Our target was a cyclic-phosphate processing receiver domain-containing protein from Lactobacillaceae, possibly just one domain of it: MKLFLDDLRNVPEGWELVNTVPELEEVFLKHKDQVTHISLDNSLGWNTPQGKTFVDDFIEHQWDVENIWLHSSDFMAVDYMKEQLDIARRGGVISENIKVQIKNYPEDYK

Our starting binder was a nanobody of 113 residues, numbered sequentially along the chain rather than by an antibody scheme: QVQLQESGGGLVQPGGSLRLSCAASGTDIELRPMGWYRQAPGKERELVASISSKDITGYAESVEGRFTISRDNVKNTLYLQMNSLKPEDTAMYYCRDFSGGSWGQGTQVTVSS

Co-folded model of the target and the binder:
Amino acid sequence: MKLFLDDLRNVPEGWELVNTVPELEEVFLKHKDQVTHISLDNSLGWNTPQGKTFVDDFIEHQWDVENIWLHSSDFMAVDYMKEQLDIARRGGVISENIKVQIKNYPEDYK
Amino acid sequence: QVQLQESGGGLVQPGGSLRLSCAASGTDIELRPMGWYRQAPGKERELVASISSKDITGYAESVEGRFTISRDNVKNTLYLQMNSLKPEDTAMYYCRDFSGGSWGQGTQVTVSS
């Protein structure tokens, strides 16, 4: 199962759309043995948690997934999310085997 | 159940050093992943240093080479040695036990000329 966090309607083929961080967390935790990929946008609307909040929760709860992709054009938020995940992976708080990648193009999702 | 008490914060000049301590009770910290977070005024709390159950460490780029996370299993205490302090290091510093999900109450570090 591949989860795509975005407030837009154009989800890549083979990915499941989640529109908010609370929805992503609910679906992820319910299906955690089946989820292989999570792709994060940061900006999800002005009245809801940003994608970086999922990264904060992921680290604080020591969650695990094979792949975390970052598809936001908000470069400051992407740098934050990548650095927080890198600190936690290098320090062994979450698995160092988690693949963290920046994926900004439609061709990355096939 | 698990209690964490930070200490060692204070006012220091730029370029100075402080050593933060996090005394734990209710569990042994040996073999537990631990971390130091900081929260500057008006900002969200962020992880700045982490240590694994096997004492493997990770650091934010802004503190790497200046900060050292370590533990003393006999004293059941986590440390953050902070050298070459800068004004941007001003924040409330929190200790975290990831296995138990506990936070300390924080200790203030203020770097001011």
């Amino acid at each position: 199962m591949k989860l795509f966090l975005d407030d837009l309607r154009n989800v890549p083929e083979g990915w499941e759309l989640v529109n908010t961080v609370p929805e992503l967390e609910e679906v992820f935790l319910k299906h955690k043995d089946q989820v292989t990929h999570i792709s994060l946008d940061n900006s999800l609307g002005w009245n809801t948690p940003q994608g970086k909040t999922f990264v904060d929760d992921f680290i604080e709860h020591q969650w695990d997934v094979e792949n975390i992709w970052l598809h936001s054009s908000d470069f400051m938020a992407v740098d934050y999310m990548k650095e927080q995940l890198d600190i936690a992976r290098r320090g062994g708080v979450i698995s160092e085997n988690i693949k963290v990648q920046i994926k900004n193009y439609p061709e990355d999702y096939k | 159940q698990v209690q964490l008490q930070e200490s060692g914060g204070g006012l220091v000049q730029p370029g100075g050093s402080l050593r933060l301590s996090c005394a734990a009770s209710g569990t042994d910290i040996e073999l537990r992943p631990m971390g130091w977070y900081r929260q500057a005024p008006g900002k969200e709390r962020e992880l700045v240093a982490s240590i694994s159950s096997k004492d493997i460490t990770g650091y934010a780029e802004s503190v790497e080479g200046r900060f050292t996370i370590s533990r003393d299993n006999v004293k059941n205490t986590l440390y953050l040695q902070m050298n070459s302090l800068k004004p941007e290091d001003t924040a409330m510093y929190y200790c975290r036990d990831f296995s138990g999900g506990s936070w300390g109450q924080g200790t203030q570090v203020t770097v001011s000329s």

The site had two main parts. One was an acidic helix of the target, carrying D56, I59 and E60, with Q62 just beyond. The other ran along a helix bearing I87, A88, R90 and G91, and into a loop with G92, V93 and E96. Every structure and outcome you will meet here was computed, and none was measured.

The binder's CDR2 lay against the end of that second helix, where its S50, S52 and Y59 made hydrogen bonds. From CDR3, its F98 reached target I59 and V93, while its R96 bonded to the backbone of target E60. The framework took part too, with L47 resting on target I87 and A88, and W103 on target E60.

The first trial was G58A, and when it was introduced, predicted binding improved. The glycine, in CDR2, had only grazed target I87, R90 and G91, whereas alanine settled against I87 and R90. The added methyl group plausibly filled a small gap, although binder A60 lost its own contact with target I87. The change was carried forward.

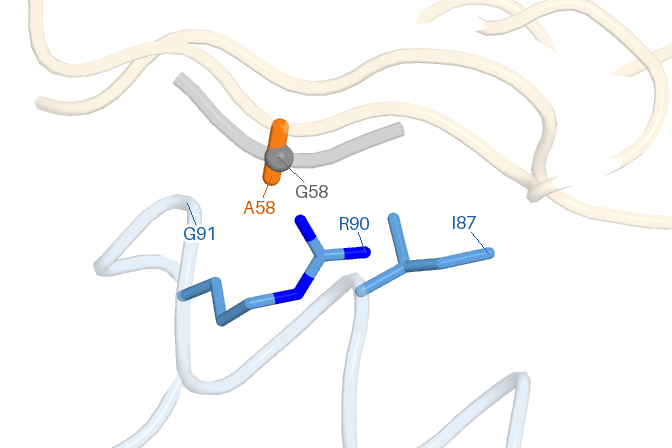
G58A is shown with the old side chain in gray, the new one in orange, and target I87, R90 and G91 in blue. Here and below, any dashes link polar atoms that lie close in one sampled model; the discussion ignores those that don't recur across predictions.

Next came S52D/A58N/F98W, whose effect was a large drop in predicted binding against the best design so far. The variant could not be placed reliably on the target. Binder S52 had bonded to target G91, A58 had rested on target I87 and R90, and F98 had spanned both parts of the site. Added charge or bulk could have disturbed any of these, and the changes were dropped.

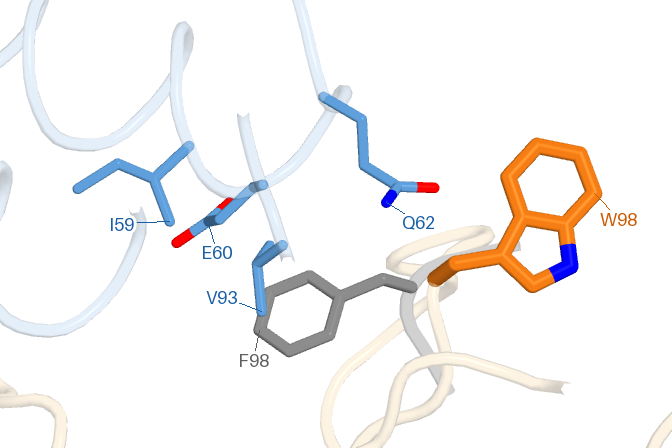
F98W is overlaid on the earlier pose, near target I59, E60, Q62 and V93.

Here's what A58W/Y59L/R96H did: it sharply lowered predicted affinity, leaving no dependable pose. Tryptophan may have overfilled the space beside target I87, and histidine may have fallen short of the target E60 backbone that arginine had reached. The trial could not separate these possibilities.

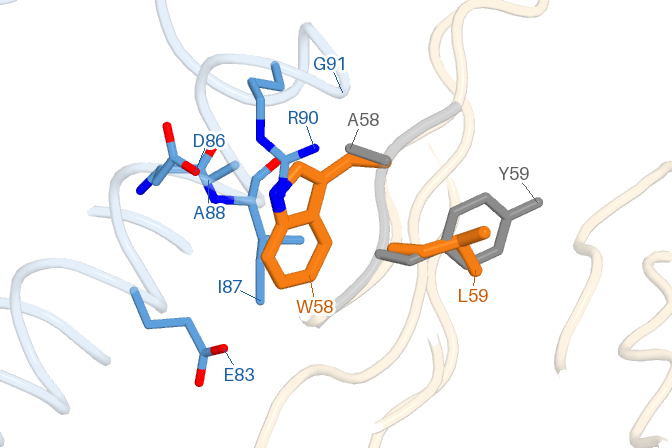
A58W/Y59L is overlaid on the earlier pose, along the target helix bearing E83, I87 and R90.

With S52G, the modelled interface was plausibly more stable. This CDR2 residue kept its backbone-to-backbone hydrogen bond with target G91 and gave up its packing against G92. That bond needed no side chain, and glycine's flexibility may have eased the close approach. The change joined G58A in the best design so far.

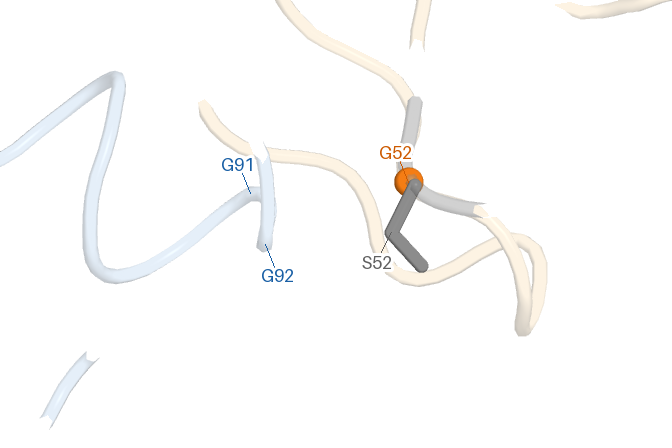
S52G is shown beside target G91 and G92.

As for S50Q/G52E/S99D, the binder was predicted to bind far worse, and its placement became uncertain. Binder S50 and G52 had bonded to the backbone of target I87 and G91, where longer side chains may not have fitted. In CDR3, S99 had merely brushed target Q62, but aspartate there might have been repelled by the acidic helix.

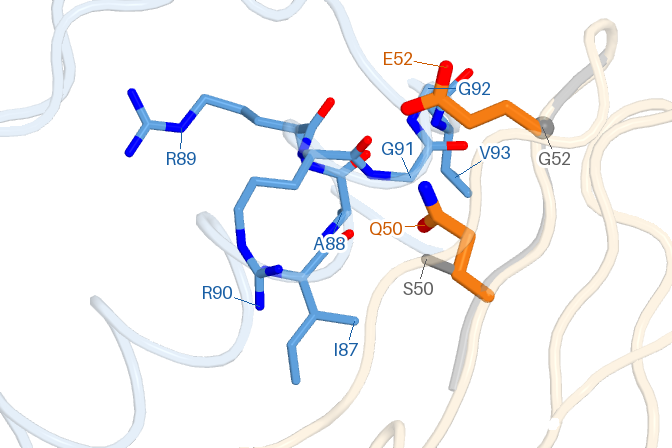
S50Q/G52E is overlaid on the earlier pose, against the target stretch from I87 to V93.

When S50N/G52I/F98S was introduced, predicted binding weakened greatly, with no trustworthy pose to inspect. The same two CDR2 positions grew, while CDR3 lost the ring that had covered target I59 and V93. Crowding, lost hydrophobic contact or both could have been responsible.

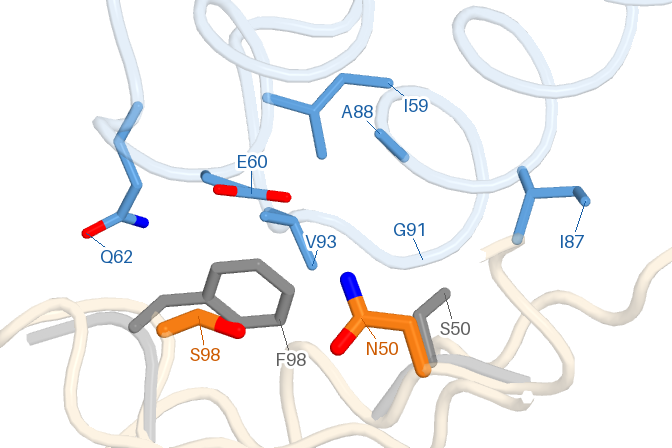
S50N/F98S is overlaid on the earlier pose, with target residues including I59, E60, I87 and V93.

The effect of E30K/P33A/I56R was an improvement in predicted binding. In CDR2, isoleucine had hardly reached target R90 and G91, but arginine bonded to the R90 backbone and formed a salt bridge with target E96. In CDR1, position 30 had no steady contact either way, and alanine at 33 lay against target V93 as proline had. Arginine's reach and charge offered the most visible explanation, though that change was not tested alone. All three were kept.

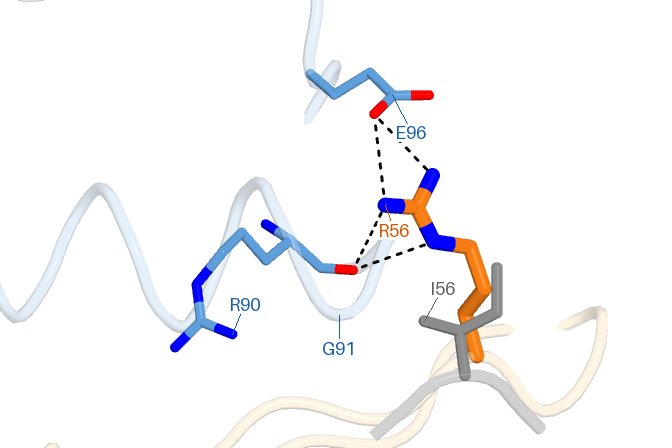
I56R is shown with target R90, G91 and E96.

Here's what Y59W did: it left predicted affinity about the same. This CDR2 residue bonded to target R90 through its own backbone before and after, which probably explained why the choice of ring mattered little. Tyrosine stayed.

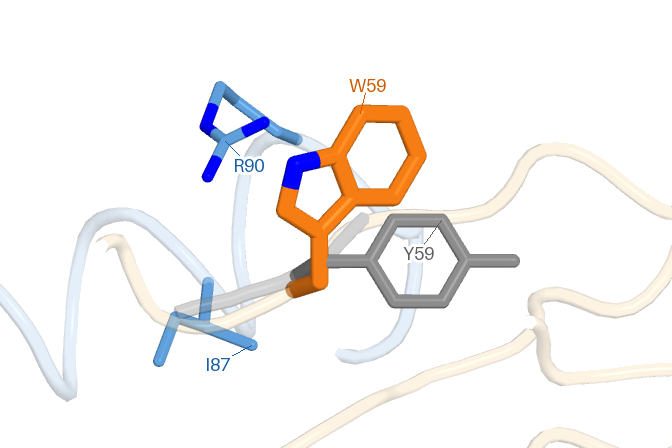
Y59W is shown near target I87 and R90.

After L31F/R32H/S99T, the modelled interface was plausibly more stable. Neither CDR1 position held a steady contact before or after, and threonine at 99 only skimmed target Q62, as serine had. The contacts did not explain the gain, but all three changes entered the best design so far.

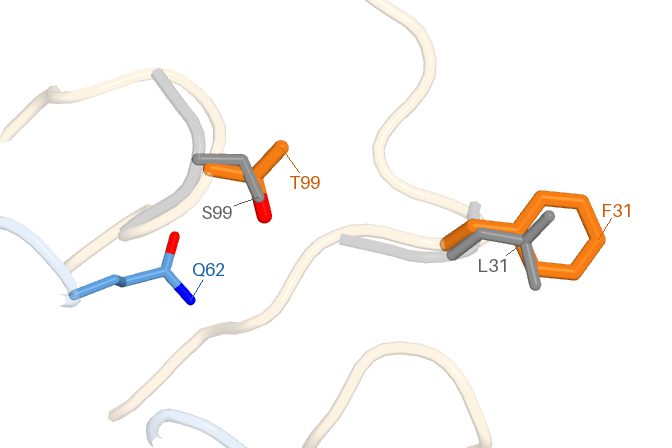
L31F/S99T is shown with target Q62.

As for T57Q, the binder was expected to bind about as well as before. Both residues sat in CDR2 at the fringe of target R90 and G91, so the longer amide apparently found no new partner. Threonine was retained.

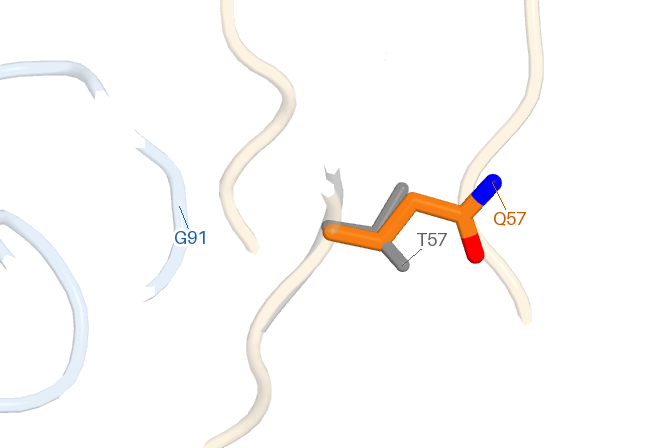
T57Q is shown near target G91.

When M34W/G52N/R56Q went in, predicted binding weakened. Asparagine at 52 leaned on target G92 but lacked the backbone bond to G91. Glutamine at 56 lost both the salt bridge to target E96 and the bond to R90, and tryptophan in CDR1 lost methionine's faint contact with target V93. Binder A33 also left target V93, and binder S50 lost its bond to target I87, suggesting that the loops had shifted.

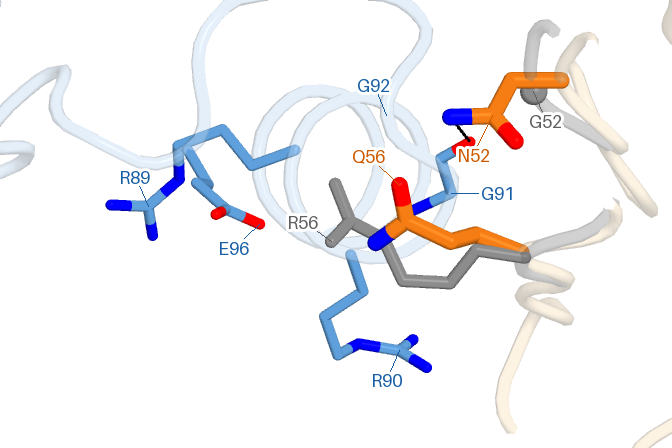
G52N/R56Q is shown with target R89 through G92, and E96.

The effect of S50I/I51L/R96H was reduced binding in the prediction. Isoleucine at 50 traded serine's hydrogen bond for packing against target I87, A88, G91 and V93. Position 51 lost its light contacts, and histidine at 96 made no bond to target E60. Elsewhere, binder G52 lost its bond to target G91, while binder A33 and L47 came away from target V93 and A88, respectively. Bulk at 50 may have wedged the surfaces apart, gaining local contact at its neighbours' expense.

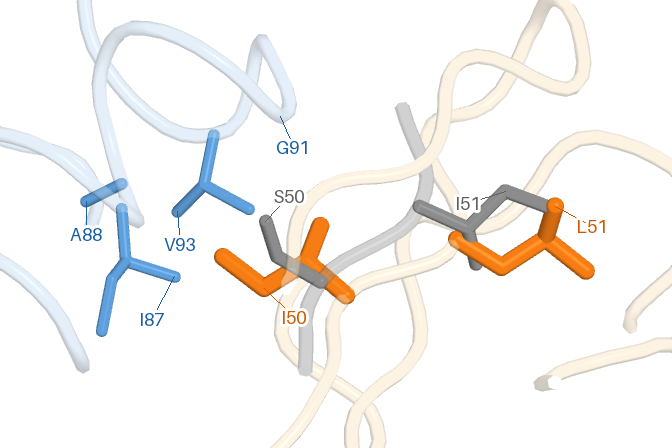
S50I/I51L is shown with target I87, A88, G91 and V93.

Here's what R56G/R96Y/T99V did: it kept predicted affinity roughly unchanged. Glycine at 56 gave up the bonds to target R90 and E96. Tyrosine at 96 preserved the bond to the target E60 backbone and also lay against that residue, while position 99 remained marginal. Either tyrosine offset a loss, or the salt bridge mattered less than it appeared to. The changes were not adopted.

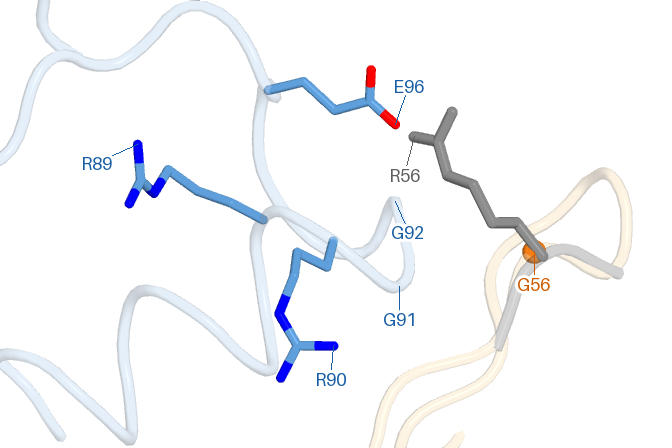
R56G is shown with target R89 through G92, and E96.

After Y59P/R96G/F98R, the modelled interface was plausibly far less stable, and no reliable pose emerged. Binder Y59 by then only grazed target I87, but proline could have distorted its strand. Glycine removed the side chain that had reached target E60, and arginine put a charge where phenylalanine had met the target's hydrophobic I59 and V93. Any of these could have contributed.

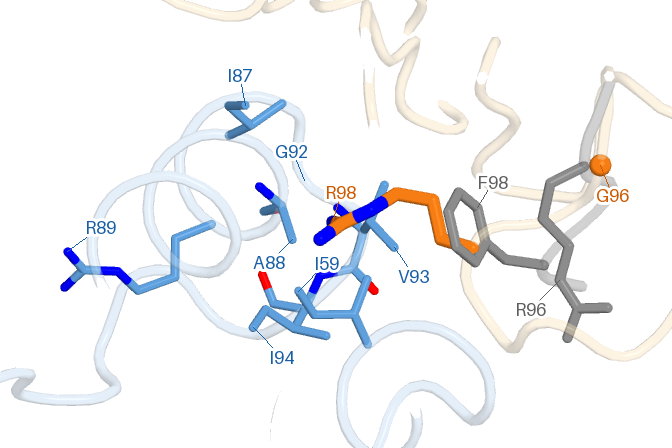
R96G/F98R is overlaid on the earlier pose, with target residues including I59, A88, V93 and I94.

As for A33T, the binder was predicted to bind worse. Both side chains touched target V93 from CDR1, so the contacts gave no clear reason. Since proline and alanine had both been accommodated, threonine's hydroxyl or branching may have suited that nonpolar spot less well.

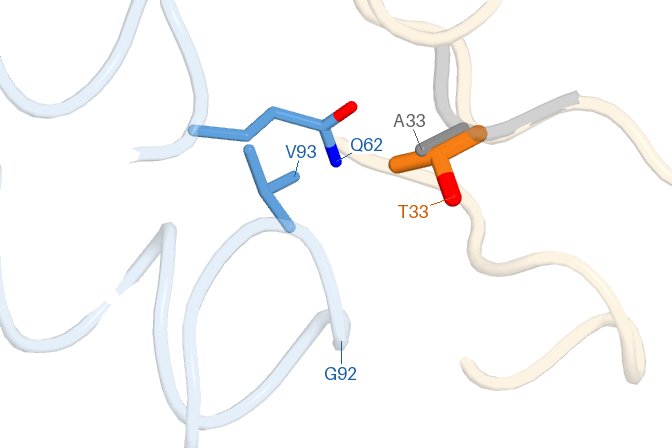
A33T is shown with target Q62, G92 and V93.

When A58V/Y59W/R96H was introduced, predicted binding fell steeply, and the binder had no convincing placement. Y59W alone had been neutral in an earlier design, which pointed toward the other changes. Valine may have crowded target I87 and R90, or histidine may have missed target E60. Every variant with a residue larger than alanine at 58, or with histidine at 96, had fared worse, but always alongside other changes.

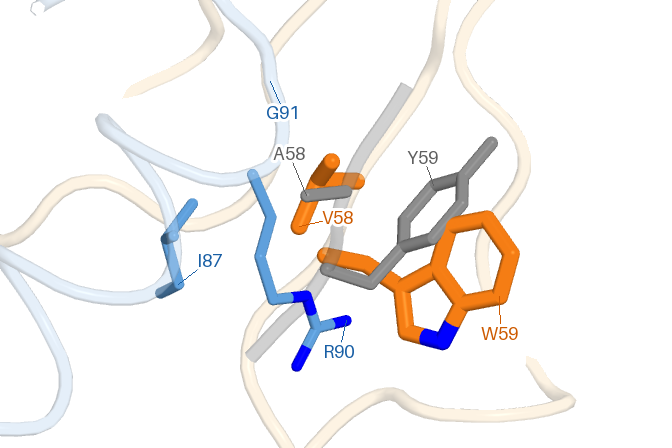
A58V/Y59W is shown with target I87, R90 and G91.

The effect of Y59F was predicted binding comparable to the best design so far. Tyrosine had been making only glancing contact with target I87, and phenylalanine regained the backbone bond to target R90 without a clear benefit. The hydroxyl seemed dispensable, but the change was not kept.

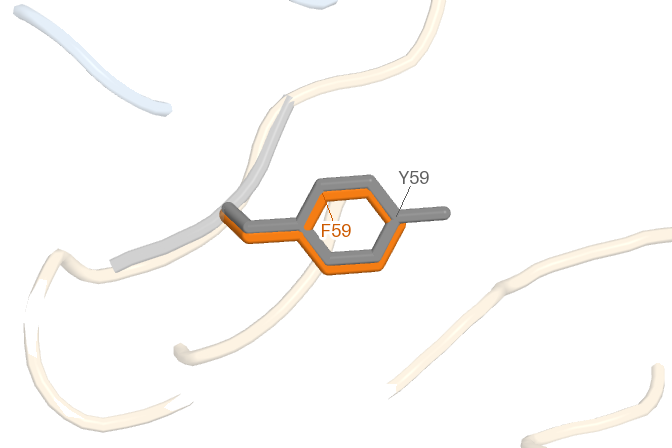
Y59F is shown with no target residue near enough to be drawn.

Here's what S50Q did: it greatly lowered predicted affinity, leaving the pose unresolved. Serine's short hydroxyl had bonded to the backbone of target I87, and glutamine, though also polar, was probably too long for that space. With this change isolated, it became a plausible explanation for the earlier S50Q/G52E/S99D result as well.

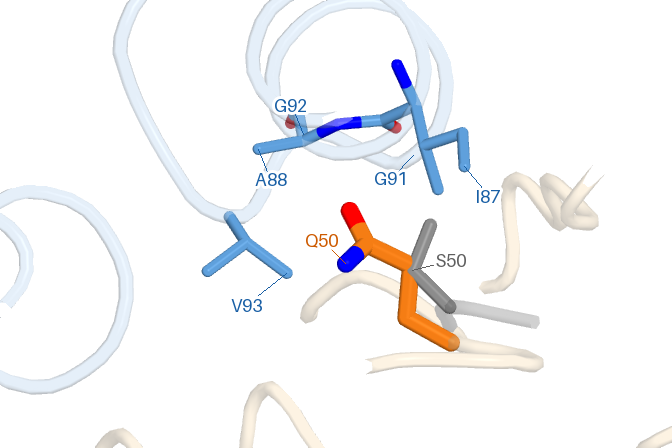
S50Q is shown with target I87, A88, G91, G92 and V93.

The best design overall therefore carried E30K/L31F/R32H/P33A/S52G/I56R/G58A/S99T. It was predicted to bind far better than the start, and its interface was modelled with confidence. Its sequence was: QVQLQESGGGLVQPGGSLRLSCAASGTDIKFHAMGWYRQAPGKERELVASIGSKDRTAYAESVEGRFTISRDNVKNTLYLQMNSLKPEDTAMYYCRDFTGGSWGQGTQVTVSS

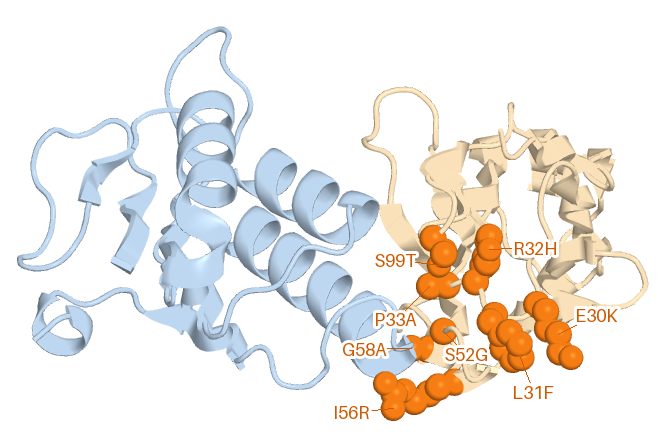
The final complex is shown with the target in pale blue, the binder in pale orange, and the side chains that differ from the start as orange spheres.

So what did this target want from a binder? The predictions favored a compact CDR2 against the end of its helix: serine at 50 bonding to the target I87 backbone, glycine at 52 pairing with target G91, and alanine at 58 against target I87 and R90. Arginine at 56 suited target E96, though it did not appear indispensable. They also favored a small nonpolar residue at 33 beside target V93, phenylalanine at 98 across target I59 and V93, and a long hydrogen-bond donor at 96, arginine or perhaps tyrosine, reaching the target E60 backbone.

The framework carried part of the final interface too, although it was never varied. Binder L47 covered target I87 and A88, binder W103 lay on target E60, and binder E44 formed a salt bridge with target K52. The backbones of binder R45, L47 and E61 bonded to target Y80, Q84 and E83, respectively.

The predictions tolerated glutamine at binder position 57 and other aromatic rings at 59. They argued most directly against glutamine at 50 and threonine at 33. Less certainly, because the changes came in groups, they argued against other bulky residues at 50, 52 or 58, histidine at 96, and replacing the phenylalanine at 98.